The target was an HK97-gp10 family putative phage morphogenesis protein from Paracoccus.

Target sequence: MAWCRSRRWWKTMVEGIPQFQAMMRRRMAAAIAAGKRASEQGGETLVQQAKFLVPVDQGELARSIRSEPTDSVSTTNGTRAFVGVLVKAGDETTVVQNSTGGRFQNARIQEFGTKSRAANPFFFPAWRANKRRIRASITRAIRKALTS

Starting binder sequence: MKKFFSDAVQKLILKDFMKSEKEILKKNPNFRAAAKALSGGGGDDEDSILKSYSEKYLKEALQ

Predicted complex (target, then binder):
């Protein structure tokens, strides 16, 4: 009985392990795909909301706001995996130069201001206004992928 | 210049994956046995096993 139960247990376990692994891989791939897609949609929402808050005379700044899908980020401990998008403001067309030749990013100047210039925040207010809704949409998409 | 959703999305995936995995293991004793046999050093309790597998498959899928 004991060695027969051992053989029966082994056969059941061998048959179940590949099926379990395939299910886990399928579910994780679906969750990642859903999370990526929802993040792209959330990133575009943030881009549009931030562009809405940019002053009308700052067309180059508005055009510099974009969402970039990315699979990895650099950290102090090396490159690590990343699921989502990076929303960025500023590029080479938005770099300005002061009277002493220093280069400054106008996106940062507009968001935070200087000692002599008032701030015109556009990026973080858009994020604060939308972050809960975007997070909820990502959670909903992931959950749907895992329960279908 | 600005980042959005880096660690939060992975945490959201892991949270819902573990929750859904719990439900599946409740209903499938063979999968619970398989998960325990494949555990690479998780704890003896169910939550440690689920966390180990969720993290394993997340890392595997992101490679």
């Amino acid at each position: 009985m004991a060695w027969c139960r051992s053989r029966r247990w082994w056969k059941t376990m061998v048959e179940g392990i590949p099926q379990f692994q395939a299910m886990m891989r399928r579910r994780m791939a679906a969750a990642i795909a859903a999370g990526k897609r929802a993040s792209e949609q959330g990133g575009e929402t943030l881009v549009q909301q931030a562009k809405f808050l940019v002053p009308v005379d700052q067309g180059e700044l508005a055009r510099s706001i974009r969402s970039e899908p990315t699979d990895s980020v650099s950290t102090t401990n090396g490159t690590r995996a990343f699921v989502g998008v990076l929303v960025k403001a500023g590029d080479e067309t938005t770099v300005v130069q002061n009277s002493t030749g220093g280069r400054f990013q106008n996106a940062r100047i507009q968001e935070f201001g200087t000692k002599s210039r008032a701030a015109n925040p556009f990026f973080f207010p858009a994020w604060r206004a939308n972050k809960r809704r975007i997070r909820a949409s990502i959670t909903r998409a992931i959950r749907k992928a895992l329960t279908s | 210049m600005k980042k959005f959703f880096s660690d939060a999305v992975q945490k959201l995936i892991l949270k819902d994956f573990m929750k859904s995995e719990k439900e599946i293991l409740k209903k499938n004793p063979n999968f619970r046995a398989a998960a325990k046999a494949l555990s690479g050093g998780g704890g003896d309790d169910e939550d440690s096993i689920l966390k180990s597998y969720s993290e394993k498959y997340l890392k595997e899928a992101l490679q």

All structures and binding changes described here were computed, not measured in the laboratory.

## Trial 1

Together, D16P, F17K and F31P were predicted to impair binding severely. Binder Asp16 had formed a salt bridge with target Arg143, Phe17 had rested against target Met24, Arg27, Met28 and Leu146, and Phe31 against target Gln19, Phe20 and Met23. The variant could not be placed reliably. Prolines disrupt helices and lysine suits nonpolar surfaces poorly, so any of these replacements could have contributed.

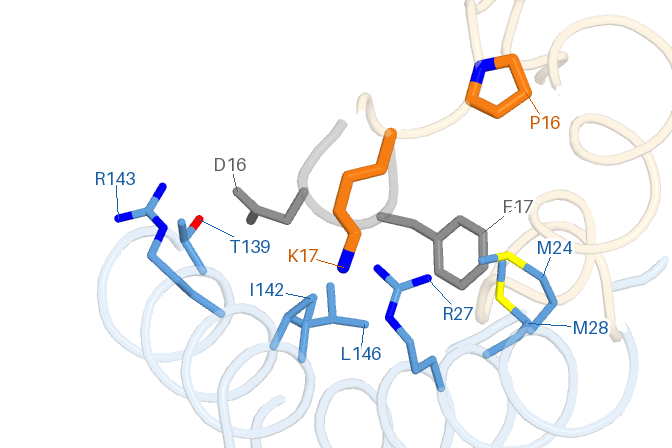
F17K and D16P overlaid on the earlier pose near target Met24, Met28 and Arg143, with old side chains gray, new ones orange and target residues blue. Only one of the repeated predictions is pictured each time, with dashes for its possible hydrogen bonds; the description keeps to bonds found in a majority of the models.

## Trial 2

Q10N with L38V left predicted binding about the same. Binder Asn10 hydrogen-bonded to the backbone of target Val83, whereas glutamine had reached that of Ala81. The smaller Val38 lost target Ile17 but kept Phe20 and Gln21. The starting sequence remained the working design.

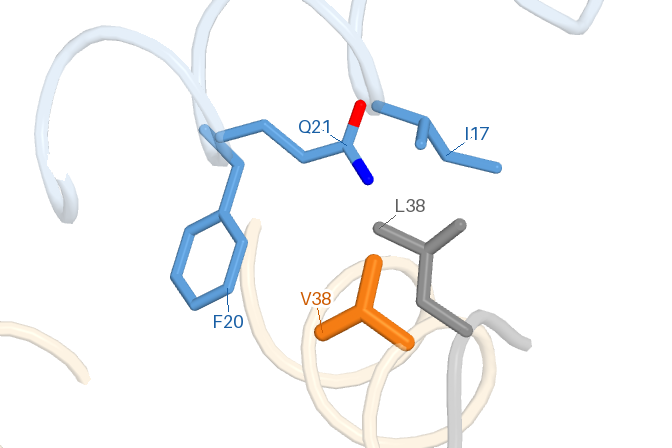
L38V beside target Ile17, Phe20 and Gln21.

## Trial 3

The combination F5I, V9L and D16L was predicted to improve binding. Binder Leu16 traded the salt bridge for packing against target Thr139 and Ile142, suggesting that this site suited a nonpolar side chain. Leu9 kept target Val83 and exchanged Ile138 for Gly35. Ile5 only grazed target Phe82 and Val85, whereas phenylalanine had met Trp127 and Ile134. No replacement could be credited alone, and all three entered the working design.

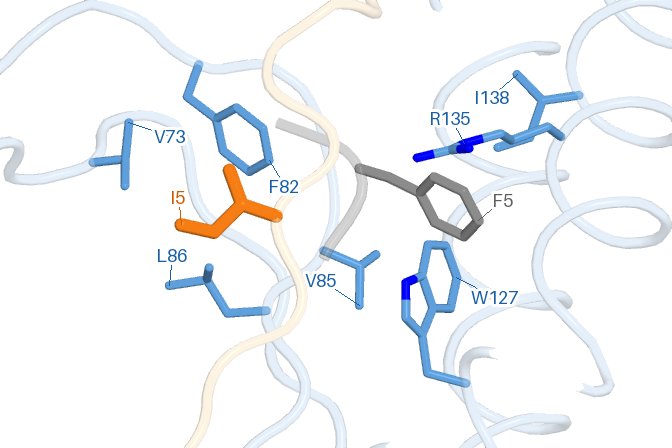
F5I near target Phe82, Val85 and Trp127.

## Trial 4

Predicted binding was weaker with I5E and D7Y. Both binder positions made only marginal contact near target Phe82, before and after, so the contacts explained little. Added negative charge on the binder's strand may have been unfavorable. The pair was discarded.

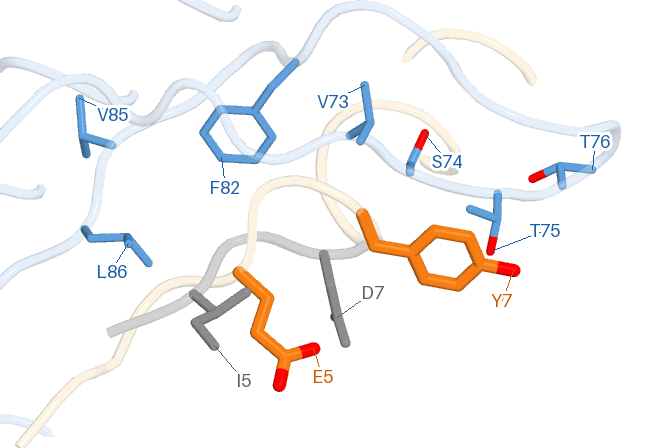
I5E and D7Y near target Phe82 and Val85.

## Trial 5

L16A and S20Y were predicted to impair binding. In the binder's first helix, Ala16 was too short to keep leucine's packing on target Thr139 and Ile142. Tyr20 reached target Arg143, Leu146 and Thr147 but lost serine's hydrogen bond to Arg27. Its bulk apparently did not compensate, and neither replacement was kept.

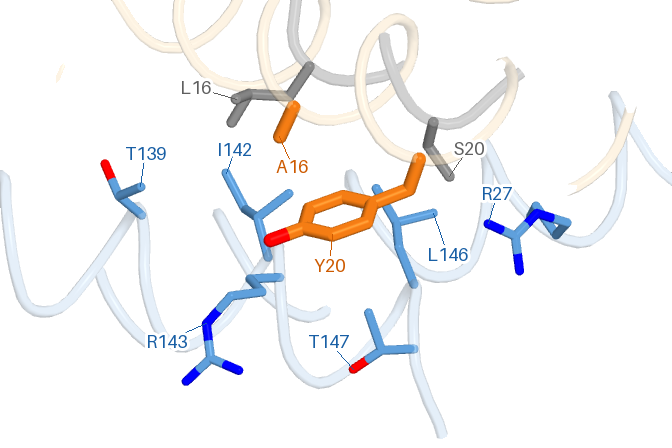
S20Y and L16A with target Arg27, Thr139, Ile142 and Leu146.

## Trial 6

With D7E and I13M, predicted binding was weaker. Binder position 7 went from slight contact to none that persisted, while Met13 touched target Ala31, Ile32 and Ile142 just as isoleucine had. A flexible chain may have fitted there less snugly, although the contacts did not show it. The working design stood.

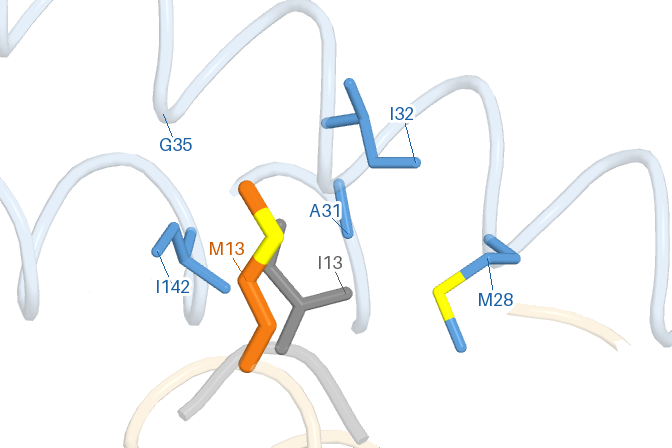
I13M among target Ala31, Ile32 and Ile142.

## Trial 7

K3I and L58M together gave stronger predicted binding. Binder Lys3 had only brushed the target, but Ile3 packed against target Leu46, Phe123, Phe124 and Trp127 and formed a backbone hydrogen bond with Val87. Isoleucine favors strands and suits such aromatic surroundings, making it the likelier contributor. Binder Met58 kept target Met28 but lost Ile32. Both replacements were carried forward.

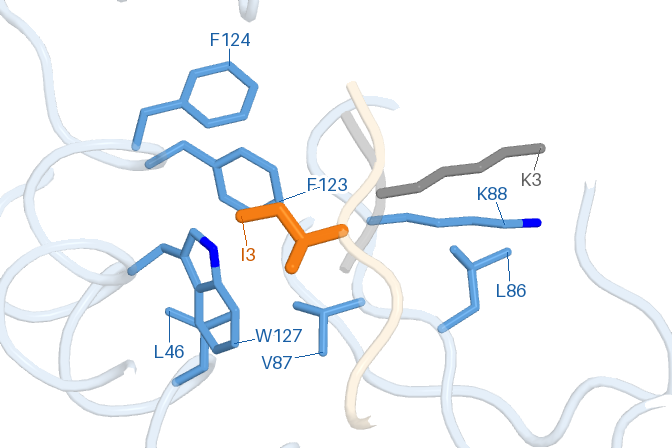
K3I with target Leu46, Val87, Phe123, Phe124 and Trp127.

## Trial 8

L9H, L16I and F31Y were predicted to impair binding. Binder Leu9 had lain against target Gly35 and Phe82, whereas the more polar histidine only skimmed Ser39 and Ile138. Binder Ile16 lost target Thr139, and Tyr31 kept phenylalanine's partners. Looser packing along the first helix was a plausible cause, and the variant was dropped.

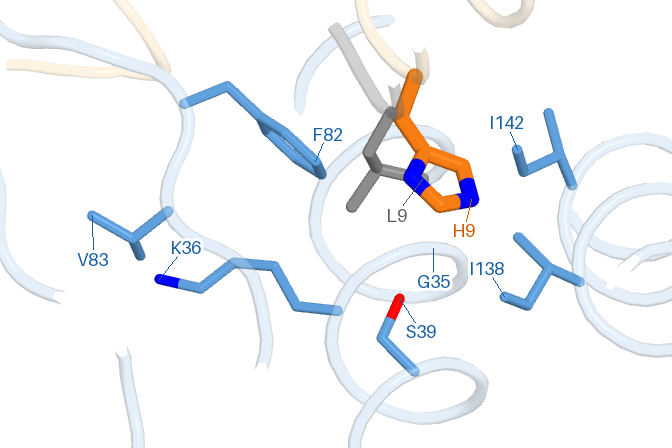
L9H near target Gly35, Ser39, Phe82 and Ile138.

## Trial 9

Predicted binding was much weaker after I13L, F31L and S54K. Binder Leu13 kept isoleucine's partners and added target Met28, but Leu31 lost target Met23, and neighboring binder Ala34 lost target Phe20. Position 54 remained peripheral. Poorer packing by the second helix may have contributed, though these modest shifts hardly explained so large a decline. None was retained.

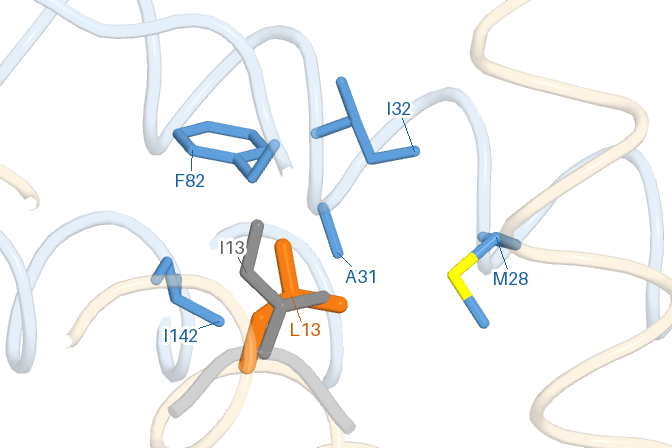
I13L among target Met28, Ala31, Ile32 and Ile142.

## Trial 10

I13L paired with L16Y was predicted to impair binding greatly. Binder Leu13 had the same partners as isoleucine, while Tyr16 kept target Thr139 and Arg143 but lost Ile142, as did binder Leu12. The ring may have crowded this surface, although I13L, shared with the previous trial, was also suspect. The working design was unchanged.

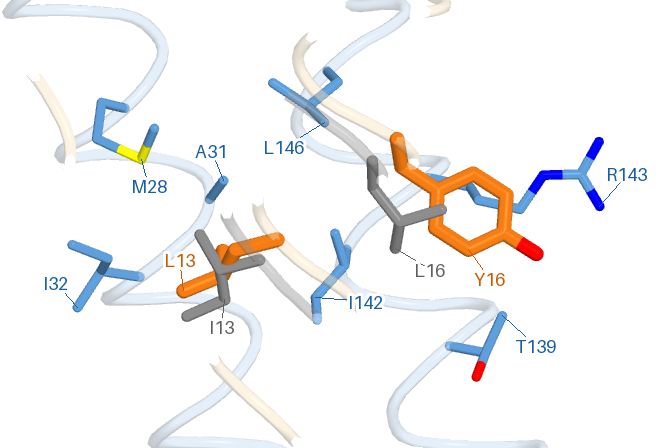
I13L and L16Y around target Ile32, Thr139, Ile142 and Arg143.

## Trial 11

F4L and I5R gave weaker predicted binding. In the working design, binder Ile5 now packed on target Ser39, Leu46, Val85, Val87 and Trp127, with a backbone hydrogen bond to Val85. Arg5 made no lasting contact. Leu4 lost phenylalanine's hold on target Thr70, Val73 and Leu86, and binder Met1 lost its backbone bond to target Ala89. The strand had apparently been dislodged, perhaps by the charge at a largely nonpolar site. Both replacements were rejected.

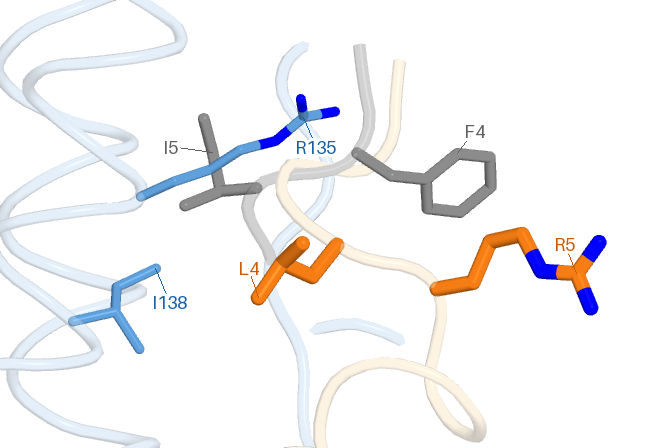
I5R and F4L near target Arg135 and Ile138, with the old binder overlaid on the new pose.

## Trial 12

I3W with E21V left predicted binding essentially unchanged. Binder Trp3 lost target Leu46 but preserved the aromatic contacts and the backbone bond to Val87. Val21 exchanged glutamate's contact with target Met23 and salt bridge to Arg27 for packing on Phe20. Gains and losses may have balanced, and the pair was not adopted.

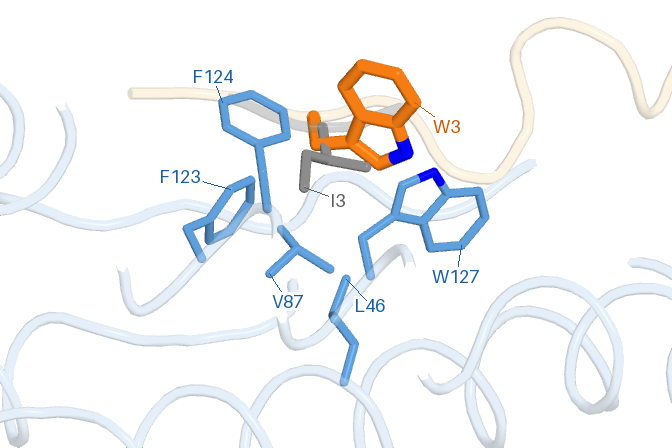
I3W with target Leu46, Val87, Phe123, Phe124 and Trp127.

## Trial 13

F4H and E21M were predicted to improve binding. Binder Met21 gave up the salt bridge but spread across target Phe20, Met23 and Met24, a patch well matched to a long nonpolar chain. His4 kept only target Leu86, while binder Ser6 gained a hydrogen bond to target Ser39. Either replacement could have helped, and both joined the working design.

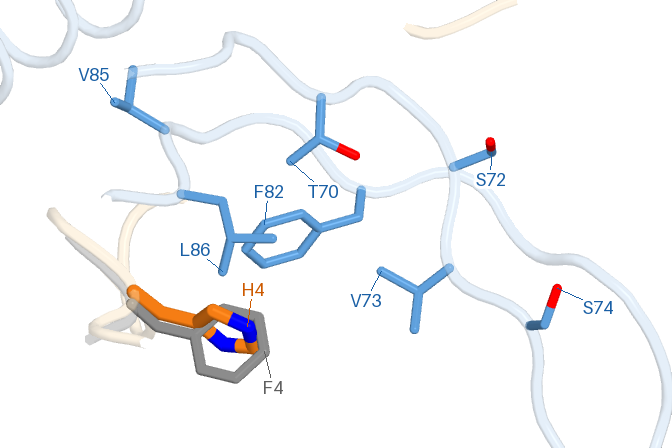
F4H near target Thr70, Val73 and Leu86.

## Trial 14

Predicted binding weakened with I3K and I5F, which restored the starting residues. Both backbone hydrogen bonds survived, but binder Lys3 lost target Phe124, and Phe5 exchanged target Ser39 and Val87 for Gly42 and Gly43. Binder Ser6 also lost its hydrogen bond. The isoleucines, which probably seated the strand better, were kept.

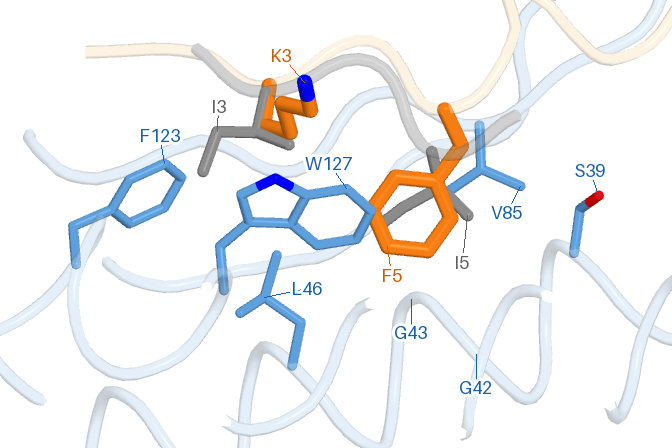
I5F and I3K with target Gly42, Gly43, Leu46, Val85 and Trp127.

## Trial 15

K2F and A35F made little difference to predicted binding. Binder Phe2 packed on target Leu86 and Lys88, where lysine had made only light contact nearby, and Phe35 met target Phe20 as alanine had. The extra bulk brought no evident benefit and was not carried forward.

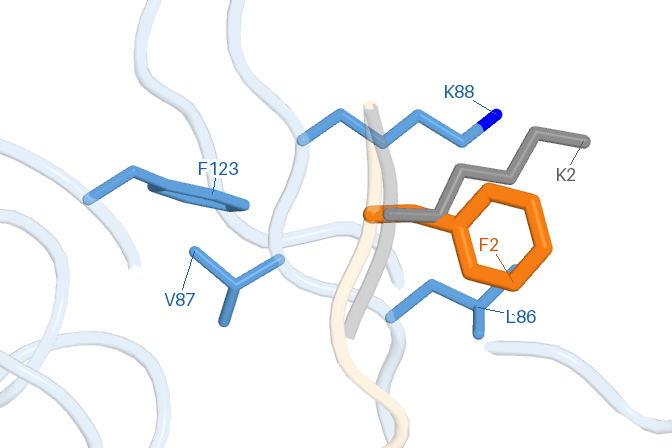
K2F beside target Leu86 and Lys88.

## Trial 16

Predicted binding was also similar with K2R and L12F. Binder Arg2 gained packing on target Leu86 and Lys88, possibly offset by repulsion from that lysine. Phe12 kept leucine's contact with target Ile142 and added Thr139. The working design stayed as it was.

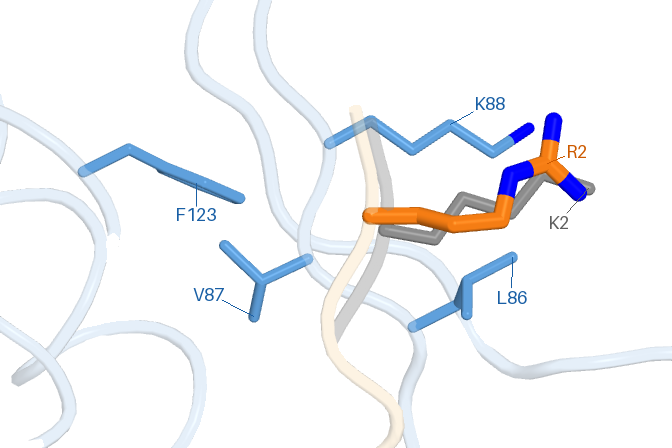
K2R beside target Leu86 and Lys88.

## Trial 17

K2L with L38T was predicted to impair binding. Binder Leu2, like lysine, hardly engaged the target. Thr38 kept target Ile17 but lost Phe20, as did binder Leu25. Since valine had been tolerated at position 38 in trial 2, threonine's polarity may have mattered more than its size. The pair was set aside.

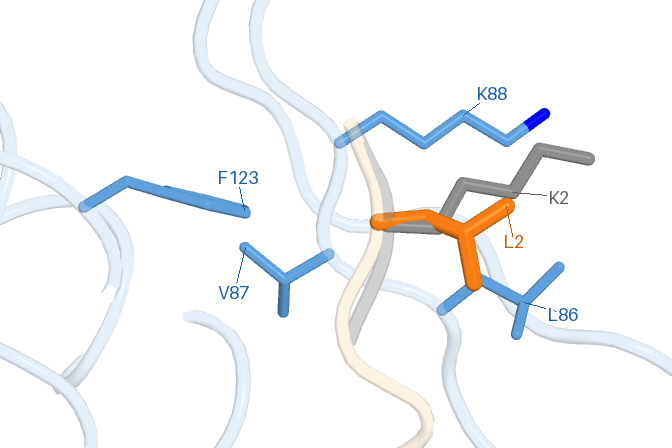
K2L near target Leu86, Val87, Lys88 and Phe123.

## Trial 18

L12F, F31L and S54T together gave much weaker predicted binding. Binder Phe12 only grazed target Ile142, and position 54 stayed peripheral. Leu31 kept phenylalanine's partners, but binder Leu25 and Ala34 both lost target Phe20. L12F had been tolerated in trial 16, whereas F31L had accompanied a large decline in trial 9, suggesting that the ring at position 31 supported the surrounding packing. The variant was discarded.

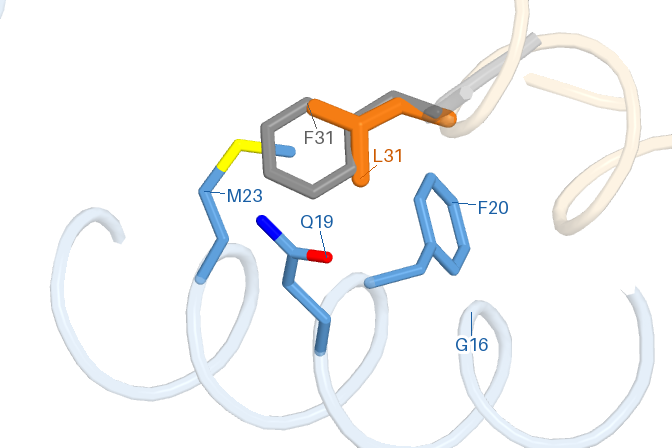
F31L with target Gln19, Phe20 and Met23.

## Trial 19

L12Y and A34R were predicted to impair binding. Binder Tyr12 hydrogen-bonded to target Thr139 but lost Ile142, and Arg34 kept target Ile17 while exchanging Phe20 for Gly16. The new polar contact apparently did not repay the lost nonpolar packing, and neither replacement was kept.

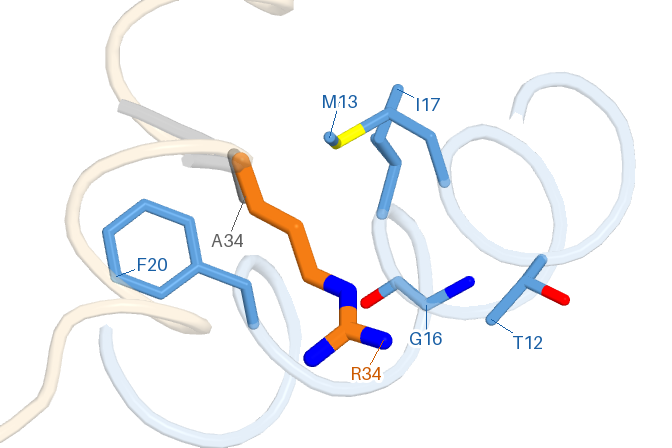
A34R near target Gly16, Ile17 and Phe20.

## The final design

The best design came from trial 13 and carried K3I, F4H, F5I, V9L, D16L, E21M and L58M. Its predicted binding was much stronger than that of the starting binder, and its interface was modelled with confidence.

Final sequence: MKIHISDALQKLILKLFMKSMKEILKKNPNFRAAAKALSGGGGDDEDSILKSYSEKYMKEALQ

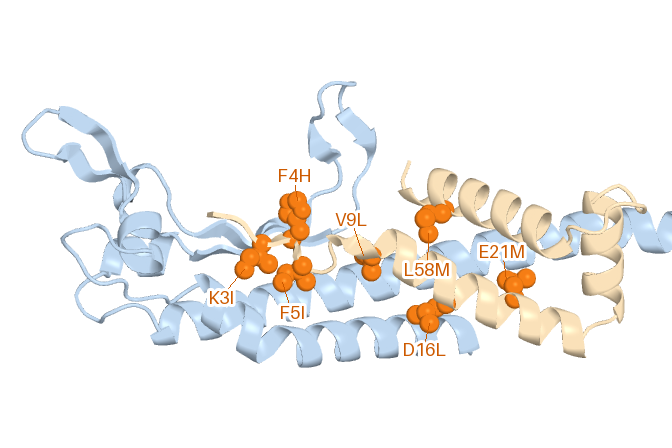
The final complex, with the target pale blue, the binder pale orange and side chains differing from the start as orange spheres.

The predictions favored a binder strand with Met1, Ile3 and Ile5 hydrogen-bonded through the backbone to target Ala89, Val87 and Val85, and with branched nonpolar side chains at positions 3 and 5 against target Trp127. Along the first helix, they favored Leu9, Ile13 and Leu16 on the surface running from target Val83 and Ile32 to Ile142, with Phe17 against target Met24 and Met28. Around target Phe20, the preferred binder residues were a flexible Met21, an aromatic Phe31, a small Ala34 and a nonpolar residue at 38. Binder Tyr57, Met58 and Leu62, never tested alone, covered the target helix from Gln21 to Ile32.

Because replacements were always combined, these preferences remained inferences. The predictions argued against helical prolines, charge at binder positions 3, 5, 17 and 34, polar side chains at 9 and 38, and reshaping Ile13, Leu16 or Phe31.